The site on bleomycin resistance protein considered here poses a mixed chemical problem. Aromatic side chains, which favor burial, lie among acidic residues and loop backbone groups, which need hydrogen-bond partners once water is displaced. An antibody has to accommodate both within one footprint.

Target sequence: MSQTVIPQLRMRHADTTLPFYVQGLGFVVDWEHRFEPGFPLFAQLTRDGQTIFLTEHSGDCEVGGAVYFIVEDVDALHRAFSAAGVPIEQPPHDTEWGSREMLLRDPDGNRLRFATDAS

Starting antibody Fv: VH: QVQLVQSGAEVKKPGSSVKVSCKASGYTYPREYYSWVRQAPGQGLEYLGIIDYLDGETNYNEKFKGRVTITADKSTSTAYMELSSLRSEDTAVYYCARDPFNPLTAEGEPQVWGQGTMVTVSS VL: DVVMTQSPLSLPVTLGQPASISCRSSQSLLTSSGKTYFYWFQQRPGQSPRRLIYEVSKRDSGVPDRFSGSGSGTDFTLKISRVEAEDVGVYYCMQSVSSSNTFGQGTKLEIK

The predicted pose of the binder on its target:
Amino acid sequence: MSQTVIPQLRMRHADTTLPFYVQGLGFVVDWEHRFEPGFPLFAQLTRDGQTIFLTEHSGDCEVGGAVYFIVEDVDALHRAFSAAGVPIEQPPHDTEWGSREMLLRDPDGNRLRFATDAS
Amino acid sequence: QVQLVQSGAEVKKPGSSVKVSCKASGYTYPREYYSWVRQAPGQGLEYLGIIDYLDGETNYNEKFKGRVTITADKSTSTAYMELSSLRSEDTAVYYCARDPFNPLTAEGEPQVWGQGTMVTVSS
Amino acid sequence: DVVMTQSPLSLPVTLGQPASISCRSSQSLLTSSGKTYFYWFQQRPGQSPRRLIYEVSKRDSGVPDRFSGSGSGTDFTLKISRVEAEDVGVYYCMQSVSSSNTFGQGTKLEIK
Repeated sequence: MSQTVIPQLRMRHADTTLPFYVQGLGFVVDWEHRFEPGFPLFAQLTRDGQTIFLTEHSGDCEVGGAVYFIVEDVDALHRAFSAAGVPIEQPPHDTEWGSREMLLRDPDGNRLRFATDAS
Repeated sequence: QVQLVQSGAEVKKPGSSVKVSCKASGYTYPREYYSWVRQAPGQGLEYLGIIDYLDGETNYNEKFKGRVTITADKSTSTAYMELSSLRSEDTAVYYCARDPFNPLTAEGEPQVWGQGTMVTVSS
Repeated sequence: DVVMTQSPLSLPVTLGQPASISCRSSQSLLTSSGKTYFYWFQQRPGQSPRRLIYEVSKRDSGVPDRFSGSGSGTDFTLKISRVEAEDVGVYYCMQSVSSSNTFGQGTKLEIK
């Protein structure tokens, strides 16, 4: 694993959140763990070489986290996400510090920023 | 290596309660589950319940109708099982087992069992 | 409740020969996630139980590769490719679908 920091985000219900990441954002579920039916789910997801954890465990973290993704073409992502029906909170726009950014929220209120370095 | 050490044997009268402890030694994982299983003399294994150590959530075998309570004390790395309204048929060896989960490997780590605690219920 | 039925209940085996233990559940153990919460345990004489297999066919760490699990739905099998003296004991299957975890009756493996 080349990534040495793995962001962990809280999900209230995997049945709602995982489809958002997989079908909406194009993540692949690498694996998931549920000790037995009725227990919280823990999952690893990857998109474009970047890995995150999603957890239903209340003891792991709270909802309302944030992740900043650096991507090659945020405008292409915006088109793909829009075509998949993903709600976009702030469409791609230029920032004063030289990036082009898009903001969205997942079903649990976690903030996902995607940015392309415009320099 | 993780070891589970259970409290000592108990002799109890019908109608009383017993609380068995299960203390873990060694390093801990981010996520652990503690389950309790009993075995009456000469009989097979019977499941009692489980606790998600991190969250405190529990699931119990319906057979025990609210007689069993499983708790955990994170400060002492100890899980507990209490069985109330004891009957002679509750005479058994009570085992705890620990299931760690390691998110870095995506593989189950080996389950570890305690040595067992004999609970004898007699008048 | 899910009833787990093992066969045979007593299994005398010659050292070095294979052994096979069957377990049948009263209902399918396949869940909506596609996982099957089915396990095999070993209890050597005078010892605590030990998990051998989880998720039908996955060996716990430190379990010899002569042990293998297979099956799906309601029918499951534990195989020992070459029985050794240390394999003597009672073997239990178990399911953990929902809160109704149940064990089979046990299969006593003996060297004849």

Residues are numbered sequentially along each chain, rather than by an antibody scheme. All structures are computed, as is every verdict on whether a mutation helps binding, harms it or leaves it alone. Each round makes one mutation in the running best and compares the two designs.

Round 1 makes light-chain Y37->K in CDR-L1. The tyrosine hydrogen-bonds to the backbone of target R34 and rests against target E36 and P37. Predicted binding is about the same, so the tyrosine stays. Lysine only grazes target R34 and F35, but new contacts appear elsewhere, including a hydrogen bond from heavy-chain D55 to target S58, and these may offset what is given up.

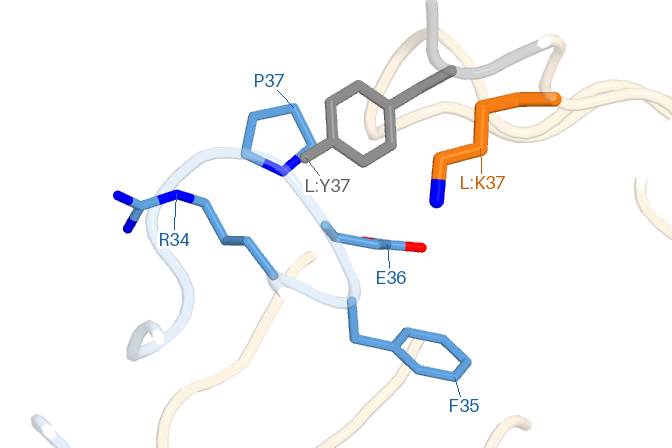
Light-chain Y37->K beside target R34, F35, E36 and P37, with the old side chain gray, the new one orange and target residues blue. These views use one predicted model apiece and draw its polar contacts as dashes; the text follows the consensus of the predictions, so the two can differ.

Round 2 tests light-chain V97->L in CDR-L3, where valine just brushes target P37. The prediction hardly moves, and the running best is unchanged. Leucine makes the same glancing contact, which suggests that its extra carbon finds little to bury.

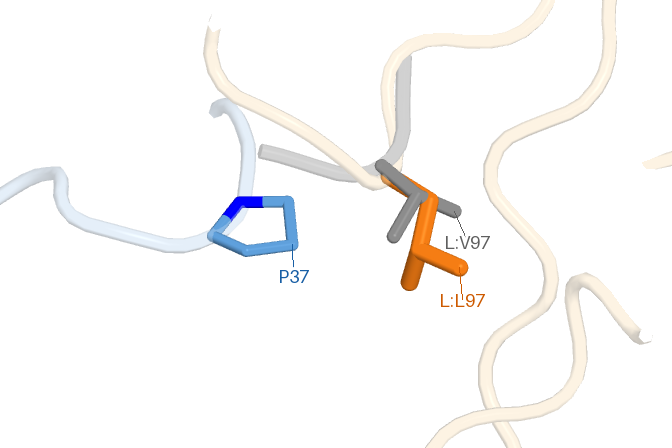
Light-chain V97->L near target P37.

In round 3 the mutation is heavy-chain E57->I, at a CDR-H2 glutamate in marginal contact with target P40. The result is a predicted gain, and this variant becomes the running best. Isoleucine settles against P40. A proline ring offers hydrocarbon surface and no partner for a carboxylate, so a nonpolar neighbor probably suits it better.

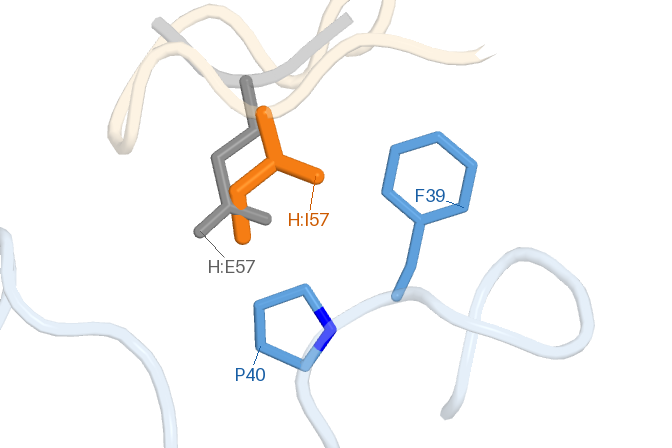
Heavy-chain E57->I with target F39 and P40.

Round 4 introduces light-chain N101->H in CDR-L3, replacing an asparagine that hydrogen-bonds to target E36. The two designs are predicted to bind about equally, so asparagine remains. Histidine keeps the hydrogen bond and also lies against E36, apparently exchanging one adequate donor for another in this setting.

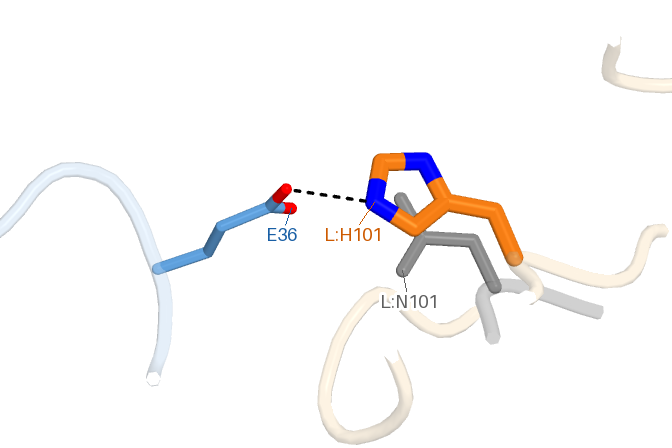
Light-chain N101->H next to target E36.

Round 5 takes up CDR-H3 with heavy-chain F101->S. The phenylalanine sits against the rings of target W31, H33 and F42. No clear change is predicted, and the mutation is set aside. Serine hydrogen-bonds to target H33, while other contacts shift, notably in CDR-H2. The new bond and these adjustments may together compensate for the missing ring.

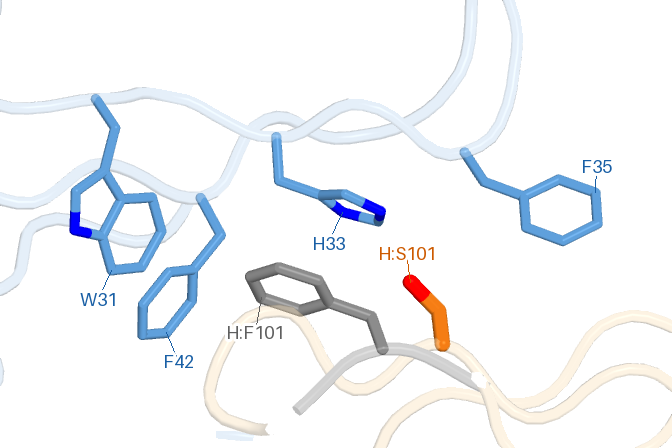
Heavy-chain F101->S among target W31, H33, F35 and F42.

In round 6, heavy-chain P103->I replaces a CDR-H3 proline that contacts target F42 and F53. Predicted binding holds level, leaving proline in place. Isoleucine retains both partners and reaches target W31, but heavy-chain F101 loses its contact with F42. Neighboring side chains may be competing for the same surface.

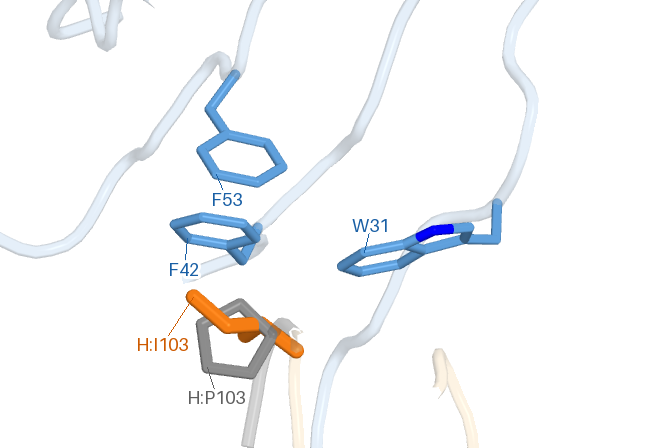
Heavy-chain P103->I with target W31, F42 and F53.

Round 7 makes heavy-chain G108->L, at a CDR-H3 glycine with no consistent target contact. A predicted gain follows, and the leucine joins heavy-chain I57 in the running best. It leans on target F35, and a hydrogen bond also appears between heavy-chain N59 and target E36. The likely benefit is fuller burial of an aromatic ring, from a position that had no side chain to offer.

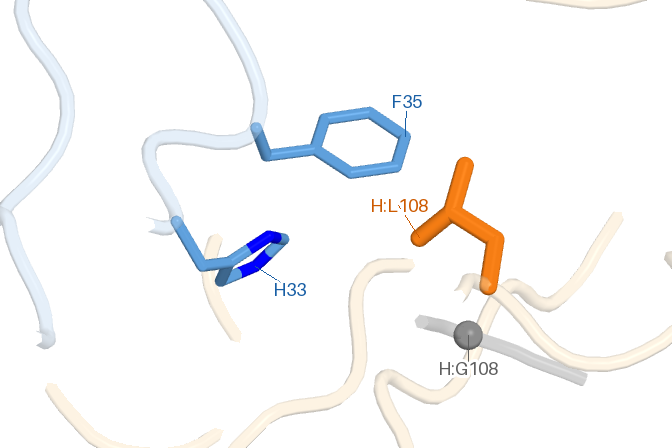
Heavy-chain G108->L beside target H33 and F35.

Round 8 tries heavy-chain F101->W, enlarging the ring that meets target W31, H33 and F42. This brings a predicted loss, so phenylalanine is retained. Tryptophan contacts H33 and F42 but no longer W31, and heavy-chain R31 loses its packing against target F42 and H57. The bulkier indole may fit only by displacing its neighbors.

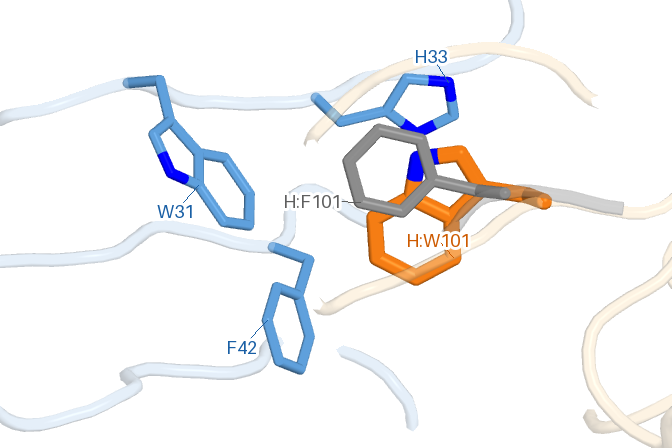
Heavy-chain F101->W among target W31, H33 and F42.

Round 9 examines heavy-chain R31->L in CDR-H1. The arginine lies along target F42 and H57 and forms a salt bridge with target D60. The mutation is roughly neutral in the prediction, and arginine stays. Leucine preserves the packing without the salt bridge. That charge pair may contribute little here, as often happens when the cost of shedding water cancels much of the attraction.

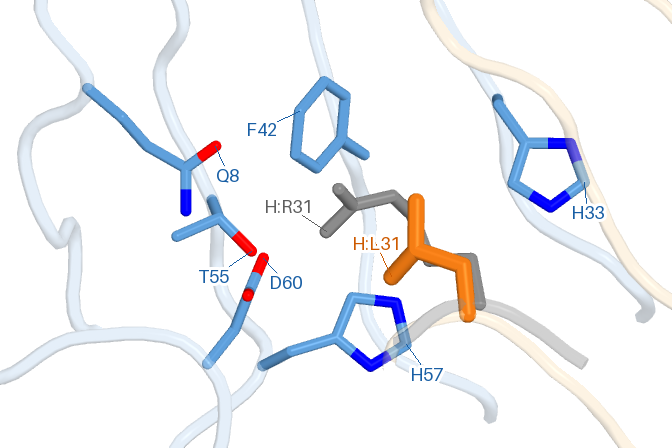
Heavy-chain R31->L with target H33, F42, T55, H57 and D60.

Round 10 applies light-chain N101->H to the current running best, whose asparagine still hydrogen-bonds to target E36. This time there is a predicted gain, and histidine is carried forward. It keeps that bond, while light-chain Y37 and S96 lose packing against target F35 and E36, respectively. These contacts do not explain the improvement. The only sequence difference from round 4 is heavy-chain L108, so the value of the histidine may depend on its surroundings.

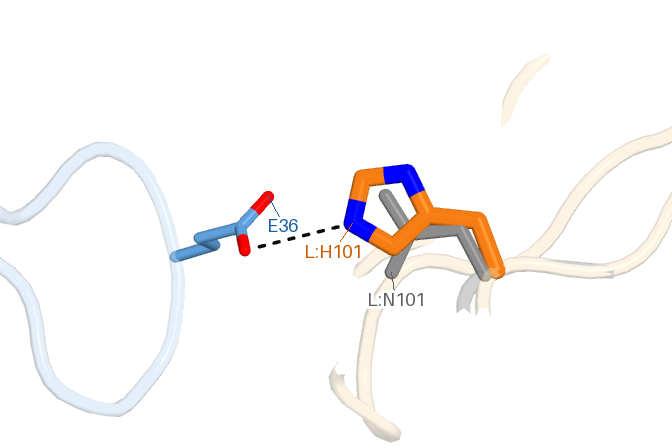
Light-chain N101->H beside target E36.

In round 11, heavy-chain F101->M puts a flexible side chain where the phenyl ring touches target W31, H33 and F42. The predicted loss is large, and the running best stands. Methionine reaches the same residues, so its own contacts do not account for the drop. Elsewhere, heavy-chain R31 loses its packing against target H33, heavy-chain Y33 its hydrogen bond to that histidine, and heavy-chain P30 its contact with target D60. A disturbance of CDR-H1 may therefore contribute.

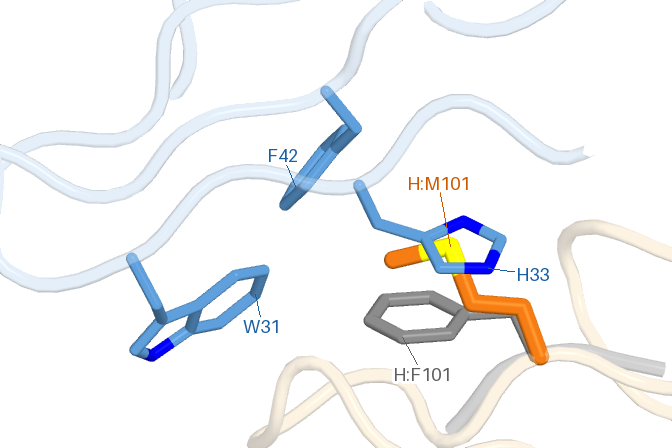
Heavy-chain F101->M with target W31, H33 and F42.

Round 12 makes heavy-chain D55->L in CDR-H2. The aspartate touches target H57 and hydrogen-bonds to the side chain of target S58 and the backbone of S58 and G59. A large predicted loss keeps aspartate in the design. Leucine holds only the H57 contact, and the same CDR-H1 contacts disappear as in round 11. A hydrocarbon cannot accept hydrogen bonds, so it probably leaves the polar groups of this target loop poorly satisfied.

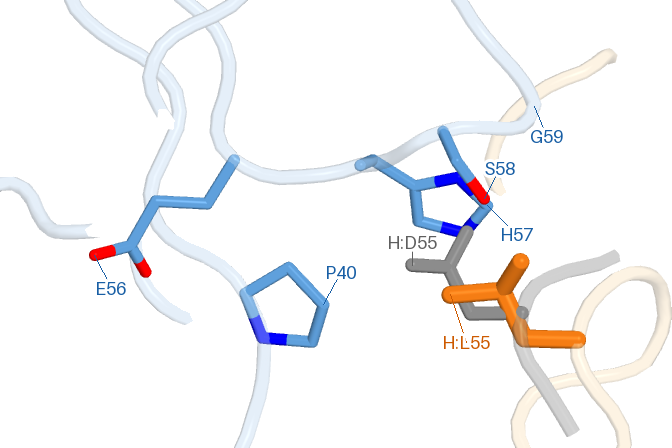
Heavy-chain D55->L near target P40, E56, H57, S58 and G59.

Round 13 tests heavy-chain R31->V. In the present running best, the arginine contacts target H33, F42 and H57, hydrogen-bonds to target T55 and pairs with target D60. Valine produces a predicted loss and is dropped. Of those partners it keeps only F42 and H57. Since leucine gave up the salt bridge without clear cost, likelier causes are the shorter, branched shape of valine or the loss of the H33 and T55 contacts, which arginine lacked in round 9.

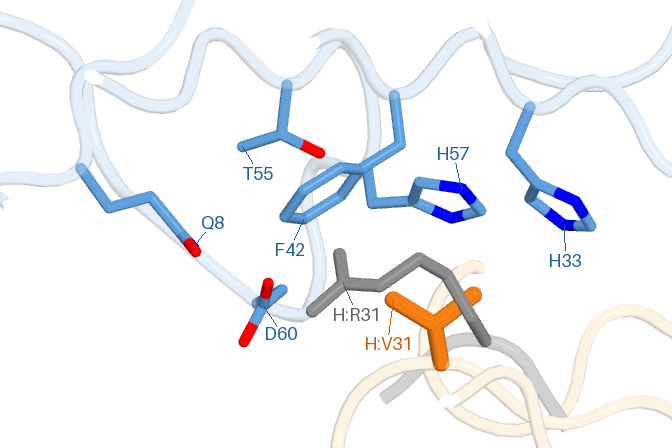
Heavy-chain R31->V with target H33, F42, T55, H57 and D60.

In round 14, light-chain H101->Y replaces the histidine that hydrogen-bonds to target E36. The comparison shows a predicted loss, so histidine remains. Tyrosine also bonds to E36 and adds packing against it, leaving no obvious explanation in the contacts. Its longer reach may make the bond geometry less favorable.

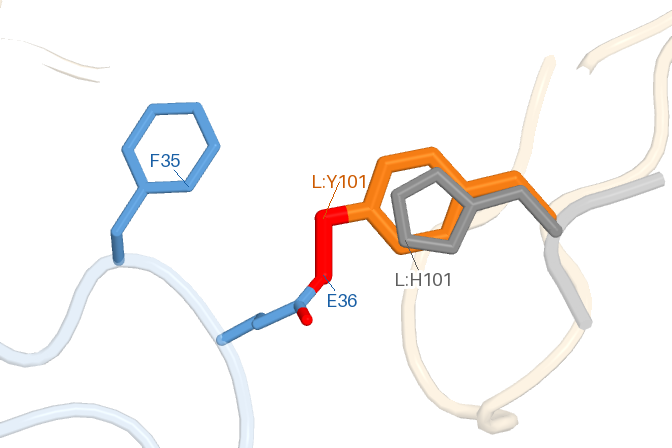
Light-chain H101->Y beside target F35 and E36.

Round 15 makes heavy-chain F101->Q, substituting an amide for the ring that rests against target W31, H33 and F42. A loss is predicted, and phenylalanine stays. Glutamine touches and hydrogen-bonds to target H33 but gives up W31 and F42, and the CDR-H1 contacts lost with methionine vanish again. Serine was tolerated in an earlier design, so the missing ring alone is an incomplete explanation. Phenylalanine may matter more once those neighboring contacts have formed around it.

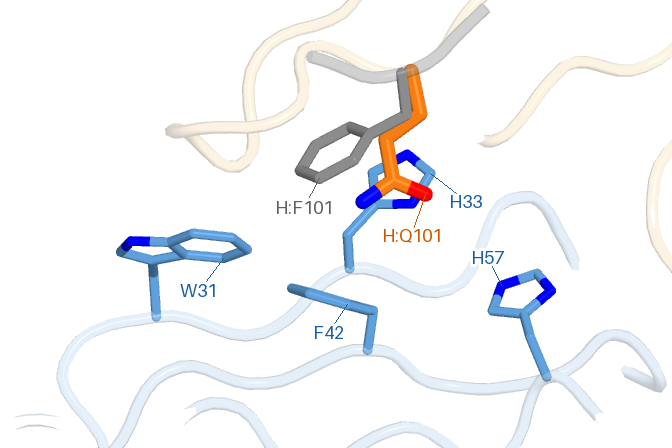
Heavy-chain F101->Q among target W31, H33, F42 and H57.

The best design overall is the one from round 10, carrying heavy-chain E57->I, heavy-chain G108->L and light-chain N101->H. It shows a large predicted gain over the start, and its interface is modelled with confidence.

Its sequence: VH: QVQLVQSGAEVKKPGSSVKVSCKASGYTYPREYYSWVRQAPGQGLEYLGIIDYLDGITNYNEKFKGRVTITADKSTSTAYMELSSLRSEDTAVYYCARDPFNPLTAELEPQVWGQGTMVTVSS VL: DVVMTQSPLSLPVTLGQPASISCRSSQSLLTSSGKTYFYWFQQRPGQSPRRLIYEVSKRDSGVPDRFSGSGSGTDFTLKISRVEAEDVGVYYCMQSVSSSHTFGQGTKLEIK

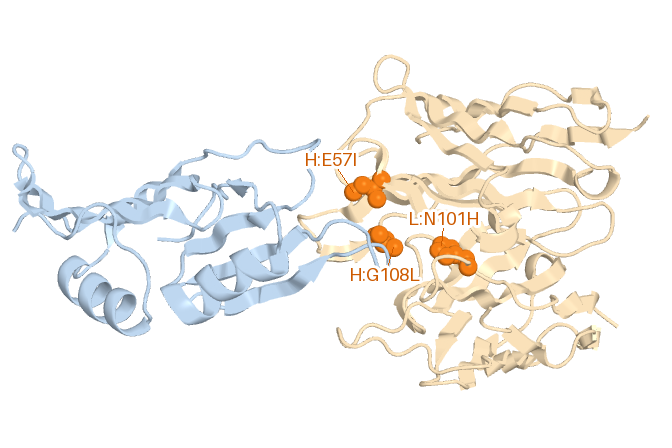
The whole final complex, with the target pale blue, the antibody pale orange and the side chains that differ from the start as orange spheres.

The predictions favor nonpolar cover for this target's rings. Heavy-chain Y33 and I50 lie against target F35 and F39, and aliphatic side chains at heavy-chain 57 and 108 extend that cover over target P40 and F35. Heavy-chain F101, P103 and A106 meet the patch formed by target W31, H33, F42 and F53. Phenylalanine is the safest choice at heavy-chain 101: serine matches it in an earlier background, but tryptophan, glutamine and especially methionine fall short in later ones.

At the polar edges, the predictions favor hydrogen-bonding partners of suitable size. These are aspartate at heavy-chain 55 for target S58 and G59, and histidine at light-chain 101 for target E36, at least alongside heavy-chain L108. Heavy-chain 31 appears to need enough length to lie along target F42 and H57, as arginine or leucine can. The predicted outcomes argue against valine there, against tyrosine at light-chain 101, and strongly against trading the carboxylate of heavy-chain D55 for a hydrophobic leucine.